# Nanobody variants against ribosomal protein uL22

The site on large ribosomal subunit protein uL22 from Maridesulfovibrio salexigens posed a mixed chemical problem. Its helices and loops set charged side chains beside hydrophobic ones, so a binder had to cover nonpolar surface while compensating any polar groups it shielded from water.

Target sequence: MEARAIAKYMRISPRKVRLVAENIKGKPVEEALNILKFTPKKGAEMLSKVLYSAVANAEQIPGVDVDSLCVDIVKVDEGPTWKRIQPRAMGRAYRIRKRTSHITVVVKEM

Starting nanobody sequence: EVQLVESGGGVVQPGGSLRLSCAASGFAISIYTTTWYRQAAGIERELIARINILGKTYYVDSVKGRFTISRDNSENTMYLQMNSLRAEDTGLYYCAKKDRPEGDRSSSLIWGQGTLVTVSS

This is the structural model for those sequences.
């Protein structure tokens, strides 16, 4: 069996999330969550929330033991780039770009 | 170093209440499945309560409705609230954490030293 969770439009670049994701691929869920808790990066906090949701989705499947789950897939897709006009003094305006990511975490029984 | 230290045991009359504590160090209590076991004299340890990584609880039938497992993440401590105690609840109470050494698929438990609960008139 497998279960997944997706978080879309996360305000972080895909590259930053992918770097953190490499530390948890293939790990048991408890170890992955522990790694993320002690990784002082925004991407780790975001990834931890998505992983937790995937575990919660797996728990809803009859017969699943959440203590036997591992991280199967961590997929990070590029989302839209947010563009904003920011007013400045003297009538000037600047365009600000904010990259987003779509994060998918899949867990499976070991 | 991972450690678990139980406390709160003592002597209590039937129908009384006790609250056991399991102070964790070396790991975050909220991330791992943790359990309470008890051991009566001459009997092997038995699981009595479990709280998993999602916070979902399990109780053996003999304590269901009387015992409540909980966690306080800010104190890094797990608790067992024991109400309506009976003589058969007498024993040594252990908390345990699931342990999985790096690269090892099998799991084992890390135990505390235990706290004694005696229910007698």
């Amino acid at each position: 069996m497998e279960a997944r969770a997706i978080a879309k439009y996360m305000r972080i670049s895909p590259r930053k999330v992918r770097l953190v994701a490499e530390n948890i691929k293939g790990k048991p869920v408890e170890e992955a969550l522990n790694i993320l808790k002690f990784t002082p990066k925004k991407g780790a906090e975001m990834l931890s929330k998505v992983l937790y949701s995937a575990v919660a989705n797996a728990e809803q499947i009859p017969g699943v033991d959440v203590d036997s789950l591992c991280v199967d897939i961590v997929k990070v897709d590029e989302g839209p780039t947010w563009k904003r006009i920011q007013p400045r003094a003297m009538g000037r305006a600047y365009r600000i770009r904010k990259r987003t990511s779509h994060i998918t975490v899949v867990v499976k029984e070991m | 170093e991972v450690q678990l230290v139980e406390s709160g045991g003592g002597v209590v009359q039937p129908g009384g209440s006790l609250r056991l504590s399991c102070a964790a160090s070396g790991f975050a209590i909220s991330i791992y499945t943790t359990t309470w076991y008890r051991q009566a004299a001459g009997i092997e340890r038995e699981l009595i309560a479990r709280i998993n990584i999602l916070g979902k609880t399990y109780y053996v039938d003999s304590v269901k409705g009387r015992f409540t497992i909980s966690r306080d993440n800010s104190e890094n401590t797990m608790y067992l609230q024991m109400n309506s105690l009976r003589a058969e609840d007498t024993g040594l109470y252990y908390c345990a954490k699931k342990d999985r050494p790096e690269g090892d698929r099998s799991s084992s438990l890390i135990w505390g030293q235990g706290t004694l609960v005696t229910v007698s008139s």

Nothing was measured: the structures were predicted, and each mutation's effect was deduced from a computed assessment of the interface. Each design was made from, and compared with, the incumbent, the best design up to that point. Numbering runs sequentially along each chain and follows no antibody scheme.

## 1. Lysine 98 to histidine

Binder Lys98, in CDR3, lay against target Asp67. Histidine was predicted to be neutral, and the starting sequence remained the incumbent. His98 kept that contact, suggesting that a full positive charge mattered little there. New hydrogen bonds from CDR1 to target Glu30 and Glu31 brought no evident advantage.

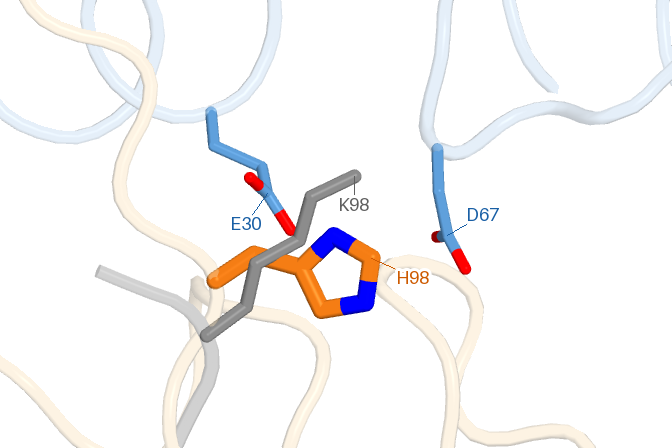
Lysine 98 (gray) to histidine (orange), with target Glu30 and Asp67 (blue). The close-ups each come from a single predicted structure, whose polar contacts are dashed; a bond that most other predictions lack is treated as absent in the text.

## 2. Asparagine 52 to tyrosine

In CDR2, binder Asn52 touched target Val66. With tyrosine in its place, predicted affinity fell sharply. The binder could not be placed reliably, so no contacts explained the loss, although the ring may have been too large.

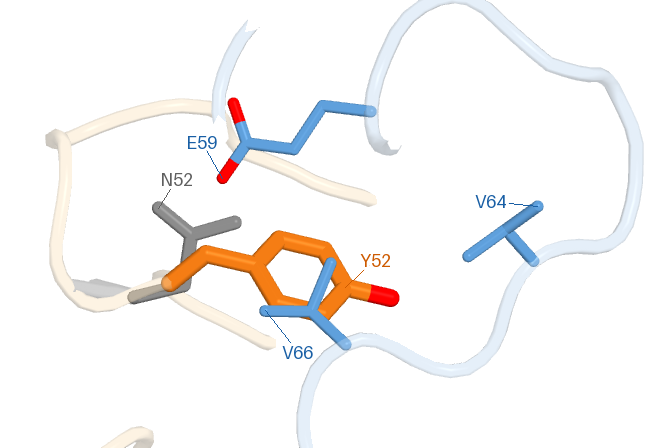
Asparagine 52 to tyrosine, with target Glu59, Val64 and Val66.

## 3. Isoleucine 31 to histidine

Binder Ile31, in CDR1, rested on a target helix at Glu30, Leu33, Asn34 and Lys37. Histidine was expected to hurt binding. No dependable model of the complex emerged, leaving a poor fit of the broad imidazole ring as a conjecture.

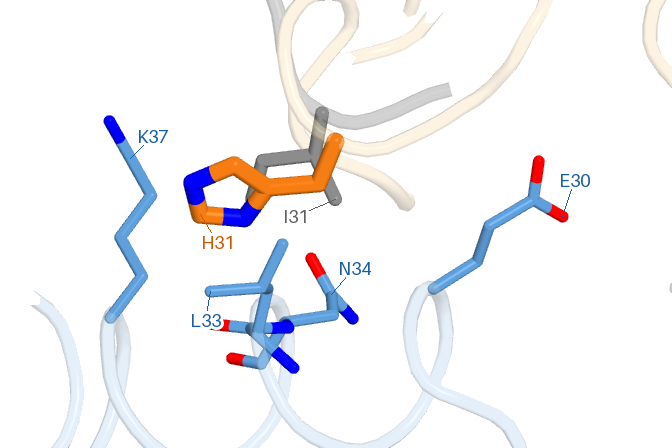
Isoleucine 31 to histidine, with target Glu30, Leu33, Asn34 and Lys37.

## 4. Arginine 100 to tyrosine

Binder Arg100, in CDR3, formed a salt bridge with target Glu30 and touched Pro28 and Met110. The tyrosine design was predicted to bind more tightly and became the incumbent.

Tyr100 lay against target Pro28, Glu30 and Glu31 and hydrogen-bonded to Glu30. Binder Tyr32 gained a hydrogen bond to target Glu31, and binder Thr33 bonded to target Glu30 through both backbone and side chain, while binder Lys56 lost its packing against target Glu59. Ring packing and a wider hydrogen-bond network probably outweighed the lost salt bridge.

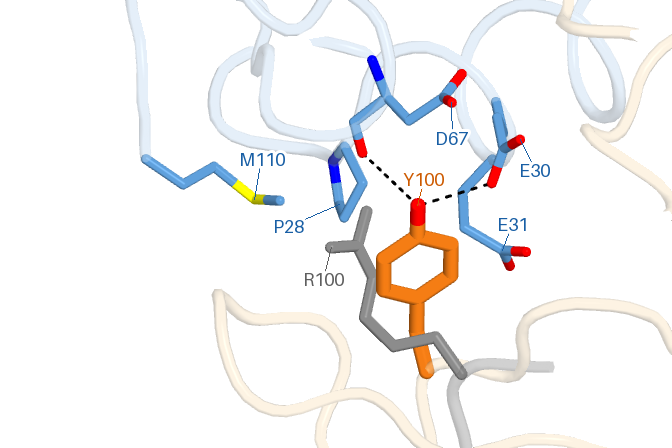
Arginine 100 to tyrosine, with target Pro28, Glu30, Glu31 and Met110.

## 5. Proline 101 to serine

Binder Pro101, in CDR3, had no persistent contact with the target. Serine was predicted to be beneficial and was carried forward. It made no lasting contact either, but binder Asp104 now met target Pro28 and formed a salt bridge with target Lys27. Binder Tyr32 added a hydrogen bond to target Asn34, while binder Tyr100 stopped packing against target Glu30. Removing proline's backbone constraint may have let the loop settle differently.

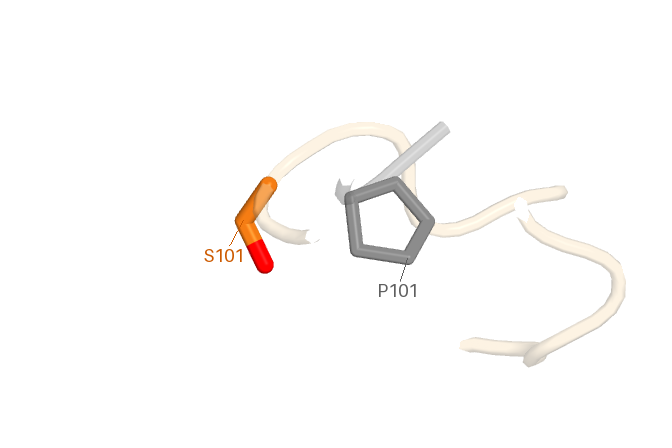
Proline 101 to serine, with no target residue near enough to show.

## 6. Tyrosine 100 to asparagine

Binder Tyr100 covered target Pro28 and Glu31 and hydrogen-bonded to Glu30. The asparagine design was expected to be a much weaker binder. Asn100 made no sustained contact, binder Tyr32 lost target Glu31, and binder Asp104 lost its salt bridge. The short amide apparently could neither reach the target nor support its neighbors.

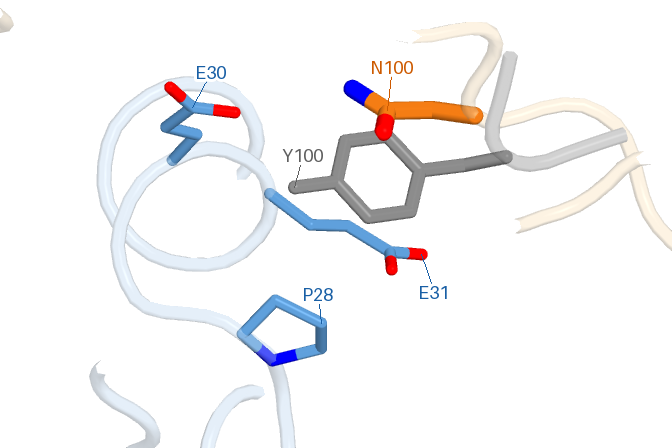
Tyrosine 100 to asparagine, with target Pro28, Glu30 and Glu31.

## 7. Tyrosine 32 to lysine

In CDR1, binder Tyr32 spanned target Glu30, Glu31 and Asn34, hydrogen-bonding to the latter two. Lysine was predicted to be strongly deleterious. Lys32 formed a salt bridge with target Glu30 but touched nothing else. That glutamate lost its contact with binder Ile31 and a hydrogen bond from binder Thr33, and binder Asp104 lost its salt bridge. Complementary charge seemed a poor substitute for the ring's broad surface.

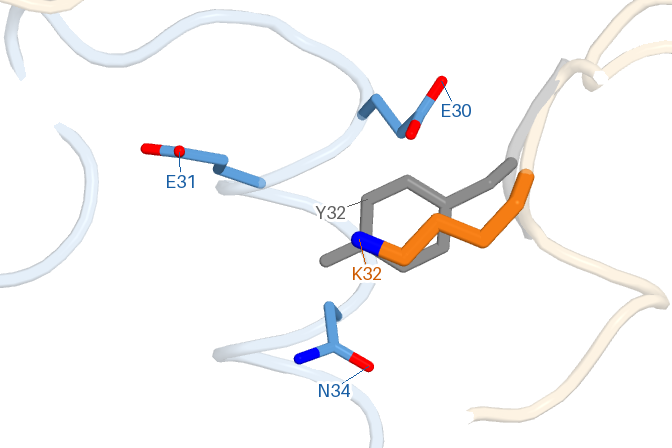
Tyrosine 32 to lysine, with target Glu30, Glu31 and Asn34.

## 8. Tyrosine 32 to glycine

Glycine removed the same binder ring from target Glu30, Glu31 and Asn34. Predicted affinity fell steeply. Gly32 only grazed Glu30, and binder Ile31, Thr33 and Asp104 suffered the same losses as with lysine. Target Glu30 gained a salt bridge with binder Lys97 and packing from binder Tyr100, but these apparently could not make up for the missing ring.

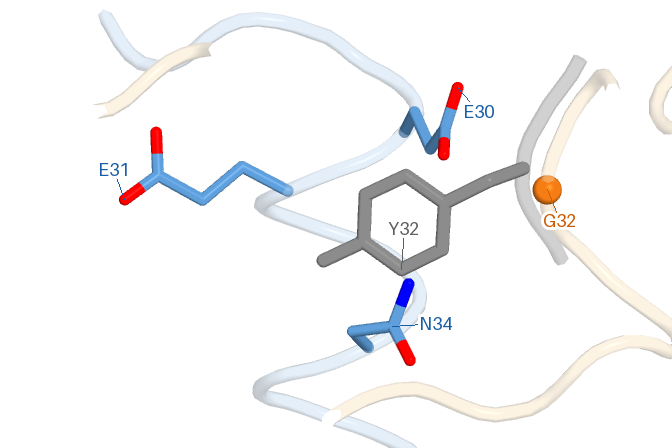
Tyrosine 32 to glycine, with target Glu30, Glu31 and Asn34.

## 9. Isoleucine 31 to threonine

Binder Ile31 still contacted target Glu30, Leu33, Asn34 and Lys37. With threonine, predicted affinity rose, and this design became the incumbent.

Thr31 touched only target Leu33 and Asn34, but hydrogen-bonded to the latter. Binder Ala28 gained a backbone hydrogen bond to target Asn34 and contact with Phe38, while binder Tyr32 lost its bond to Asn34. In CDR2, Ile53 left target Glu30 and replaced binder Asn52 against target Val66. Threonine probably suited this helix by keeping a compact, branched shape while offering a hydroxyl to the target's amide.

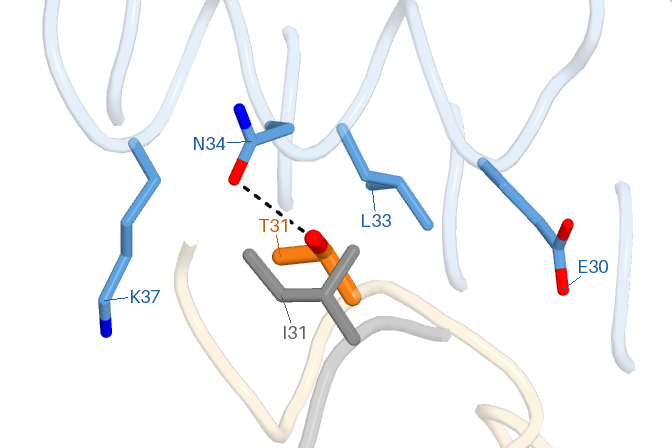
Isoleucine 31 to threonine, with target Glu30, Leu33, Asn34 and Lys37.

## 10. Tyrosine 100 to proline

In the new incumbent, binder Tyr100 touched target Pro28, Glu30 and Glu31 and retained its hydrogen bond to Glu30. The proline design was predicted to bind more weakly. Pro100 merely brushed target Glu31, which binder Tyr32 no longer reached, and binder Asp104 left target Pro28. A new salt bridge from binder Lys98 to target Glu30 seemingly could not replace the aromatic packing.

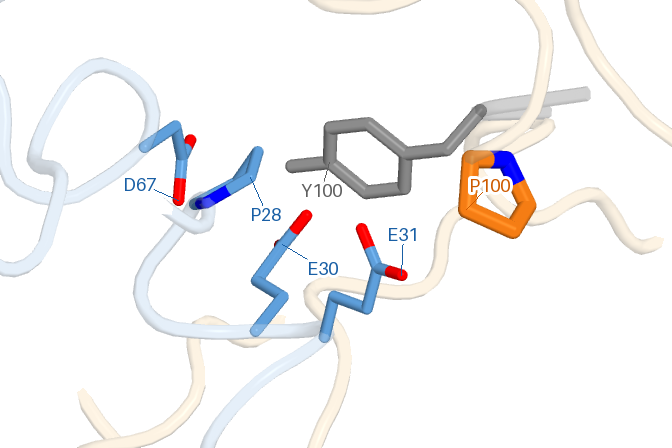
Tyrosine 100 to proline, with target Pro28, Glu30, Glu31 and Asp67.

## 11. Threonine 33 to tyrosine

Binder Thr33, in CDR1, hydrogen-bonded to target Glu30 and Asp67, packed against Asp67 and made a further backbone bond to Glu30. Tyrosine was expected to hurt binding severely. Tyr33 touched both acids but kept only the backbone bond. Binder Asn52 replaced Ile53 against target Val66, and binder Arg105 lost target Met110. The ring likely sacrificed polar bonds and displaced nearby loops.

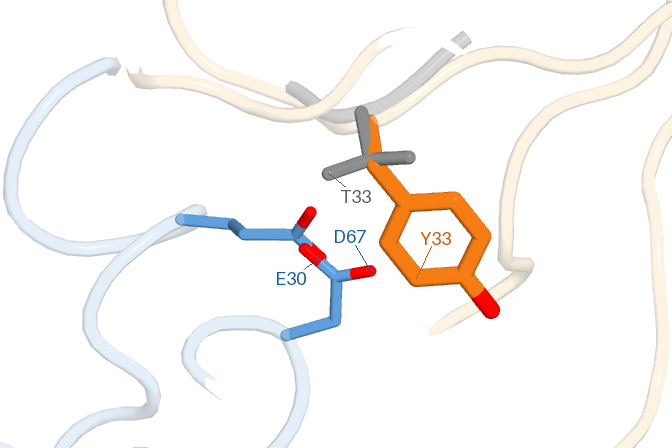
Threonine 33 to tyrosine, with target Glu30 and Asp67.

## 12. Tyrosine 32 to phenylalanine

Binder Tyr32 lay across target Glu30, Glu31 and Asn34, with a hydrogen bond to Glu31. Removing its hydroxyl was predicted to be neutral, so the incumbent kept tyrosine. Phe32 preserved all three packing contacts, although the Glu31 bond disappeared, as did one from binder Thr33 to target Glu30. Set beside lysine and glycine, this implied that the ring mattered more than the hydroxyl.

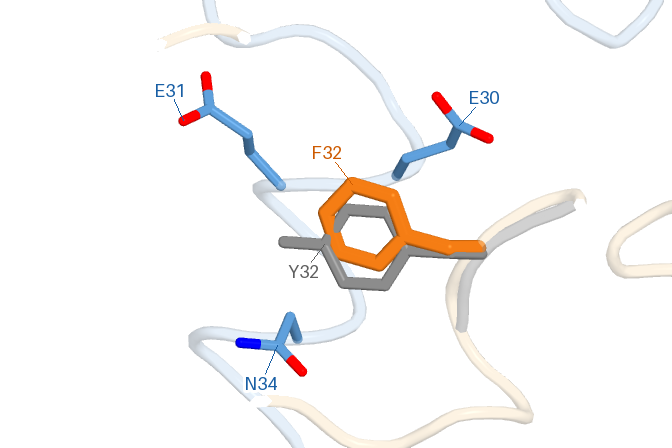
Tyrosine 32 to phenylalanine, with target Glu30, Glu31 and Asn34.

## 13. Isoleucine 53 to phenylalanine

Binder Ile53, in CDR2, sat against target Val55 and Val66. The phenylalanine design was predicted to bind far more weakly. Phe53 kept both valines and added target Val29, Glu30 and Leu33. However, binder Thr31 traded packing against target Leu33 and Asn34 for contact with Lys37 and a backbone bond to Asn34, while binder Ala28 lost its own backbone bond. Despite touching more residues, the ring may have crowded CDR1 out of position.

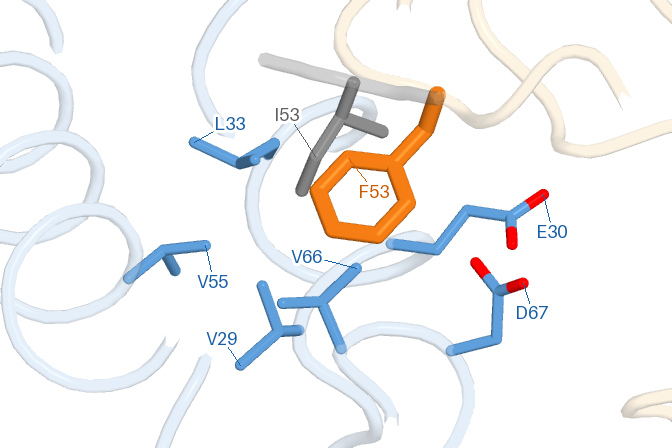
Isoleucine 53 to phenylalanine, with target Val29, Glu30, Leu33, Val55 and Val66.

## 14. Threonine 33 to phenylalanine

Binder Thr33 linked target Glu30 and Asp67 through hydrogen bonds. Phenylalanine was predicted to be deleterious. Like tyrosine, it touched both acids, kept only the backbone bond and cost binder Ile53 and Arg105 a contact each. Losing threonine's hydroxyl was a plausible cause, but the contacts did not explain why tyrosine fared worse.

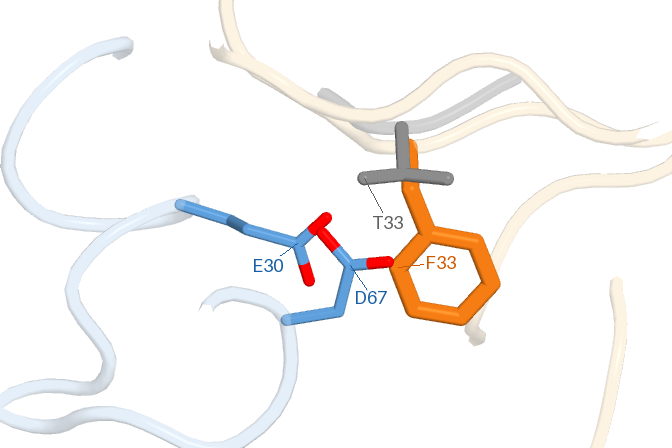
Threonine 33 to phenylalanine, with target Glu30 and Asp67.

## 15. Tyrosine 100 to lysine

Lysine replaced the binder ring that covered target Pro28, Glu30 and Glu31. A large fall in predicted affinity followed. Lys100 scarcely reached Glu31 and formed no salt bridge, while binder Tyr32 and Asp104 lost target Glu31 and Pro28, respectively. This patch appeared to favor a broad ring over a flexible cation, despite its acidity.

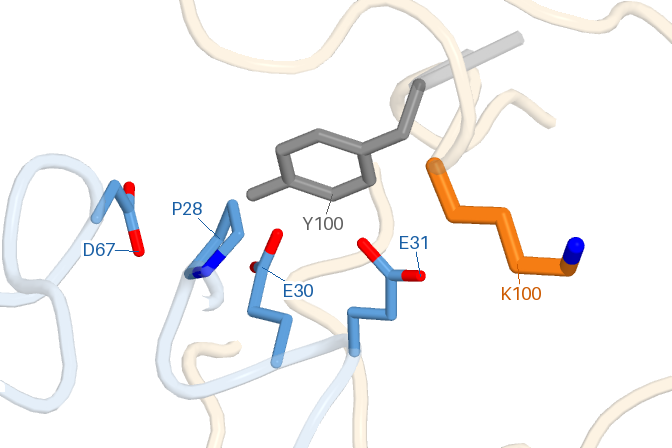
Tyrosine 100 to lysine, with target Pro28, Glu30, Glu31 and Asp67.

## 16. Threonine 33 to asparagine

This mutation put an amide where binder Thr33 had bonded to target Glu30 and Asp67. The design was expected to be a weaker binder. Asn33 retained the Asp67 contacts and the backbone bond to Glu30 but lacked the side-chain bond to Glu30, and binder Ile53 lost target Val66. Polarity alone seemed insufficient without threonine's geometry.

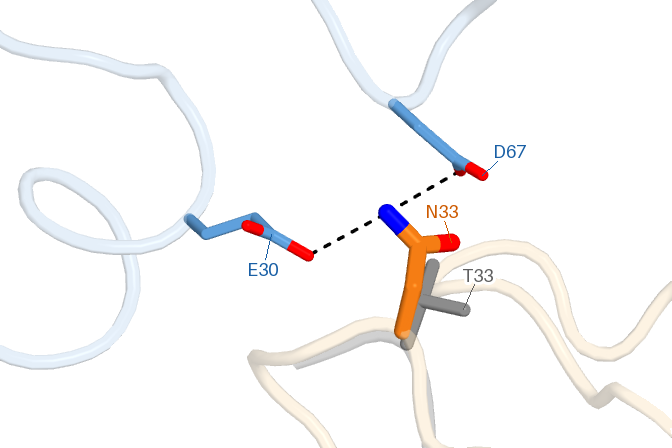
Threonine 33 to asparagine, with target Glu30 and Asp67.

## 17. Tyrosine 32 to lysine, alongside Thr31

Lysine again replaced binder Tyr32, which contacted target Glu30, Glu31 and Asn34, now with threonine at binder position 31. The mutation was predicted to be highly deleterious. The modelled complex was too uncertain for contacts to be assigned, but the outcome was consistent with a need for the ring.

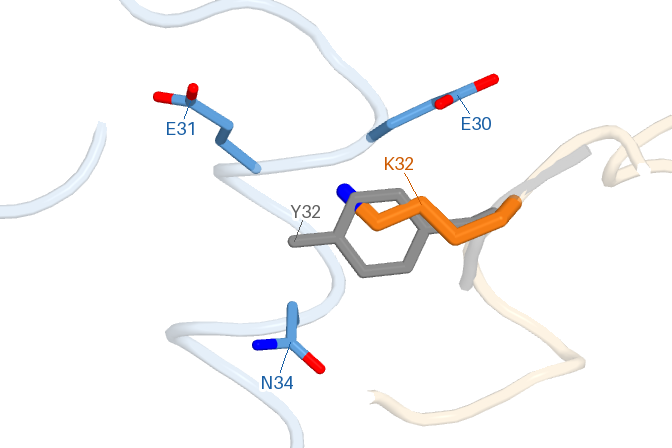
Tyrosine 32 to lysine, with target Glu30, Glu31 and Asn34.

## The best design and what the target favored

Design 9 was the best overall, combining arginine 100 to tyrosine, proline 101 to serine and isoleucine 31 to threonine. It was predicted to bind far more tightly than the starting nanobody, and its interface was modelled with confidence.

Final sequence: EVQLVESGGGVVQPGGSLRLSCAASGFAISTYTTTWYRQAAGIERELIARINILGKTYYVDSVKGRFTISRDNSENTMYLQMNSLRAEDTGLYYCAKKDYSEGDRSSSLIWGQGTLVTVSS

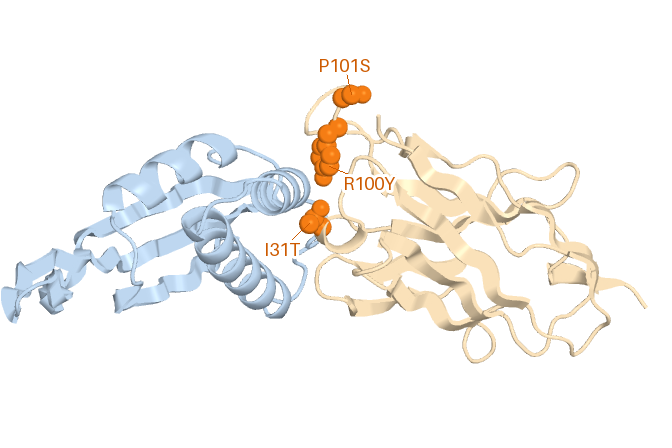
The final complex, with the target pale blue, the binder pale orange and the mutated side chains Thr31, Tyr100 and Ser101 as orange spheres.

The predictions favored a binder centered on the target helix bearing Glu30, Glu31 and Asn34. They preferred aromatic rings at two binder positions: tyrosine at 100, reaching target Pro28, and tyrosine or phenylalanine at 32. Compact hydroxyl-bearing side chains did best at binder positions 31 and 33, where one threonine bonded to target Asn34 and the other bridged target Glu30 and Asp67. Serine was preferred to proline at binder position 101, probably through loop shape.

In CDR2, the models placed Ile53 against target Val55 and Val66. Binder Leu54 covered target Tyr52, Val55, Ala56 and Glu59, and binder Lys56 formed a salt bridge with Glu59, although neither position was varied.

The predictions argued against placing rings at binder positions 31, 33, 52 and 53, shrinking the side chains at 32 and 100, or exchanging those aromatics for lysine merely because the target surface was acidic.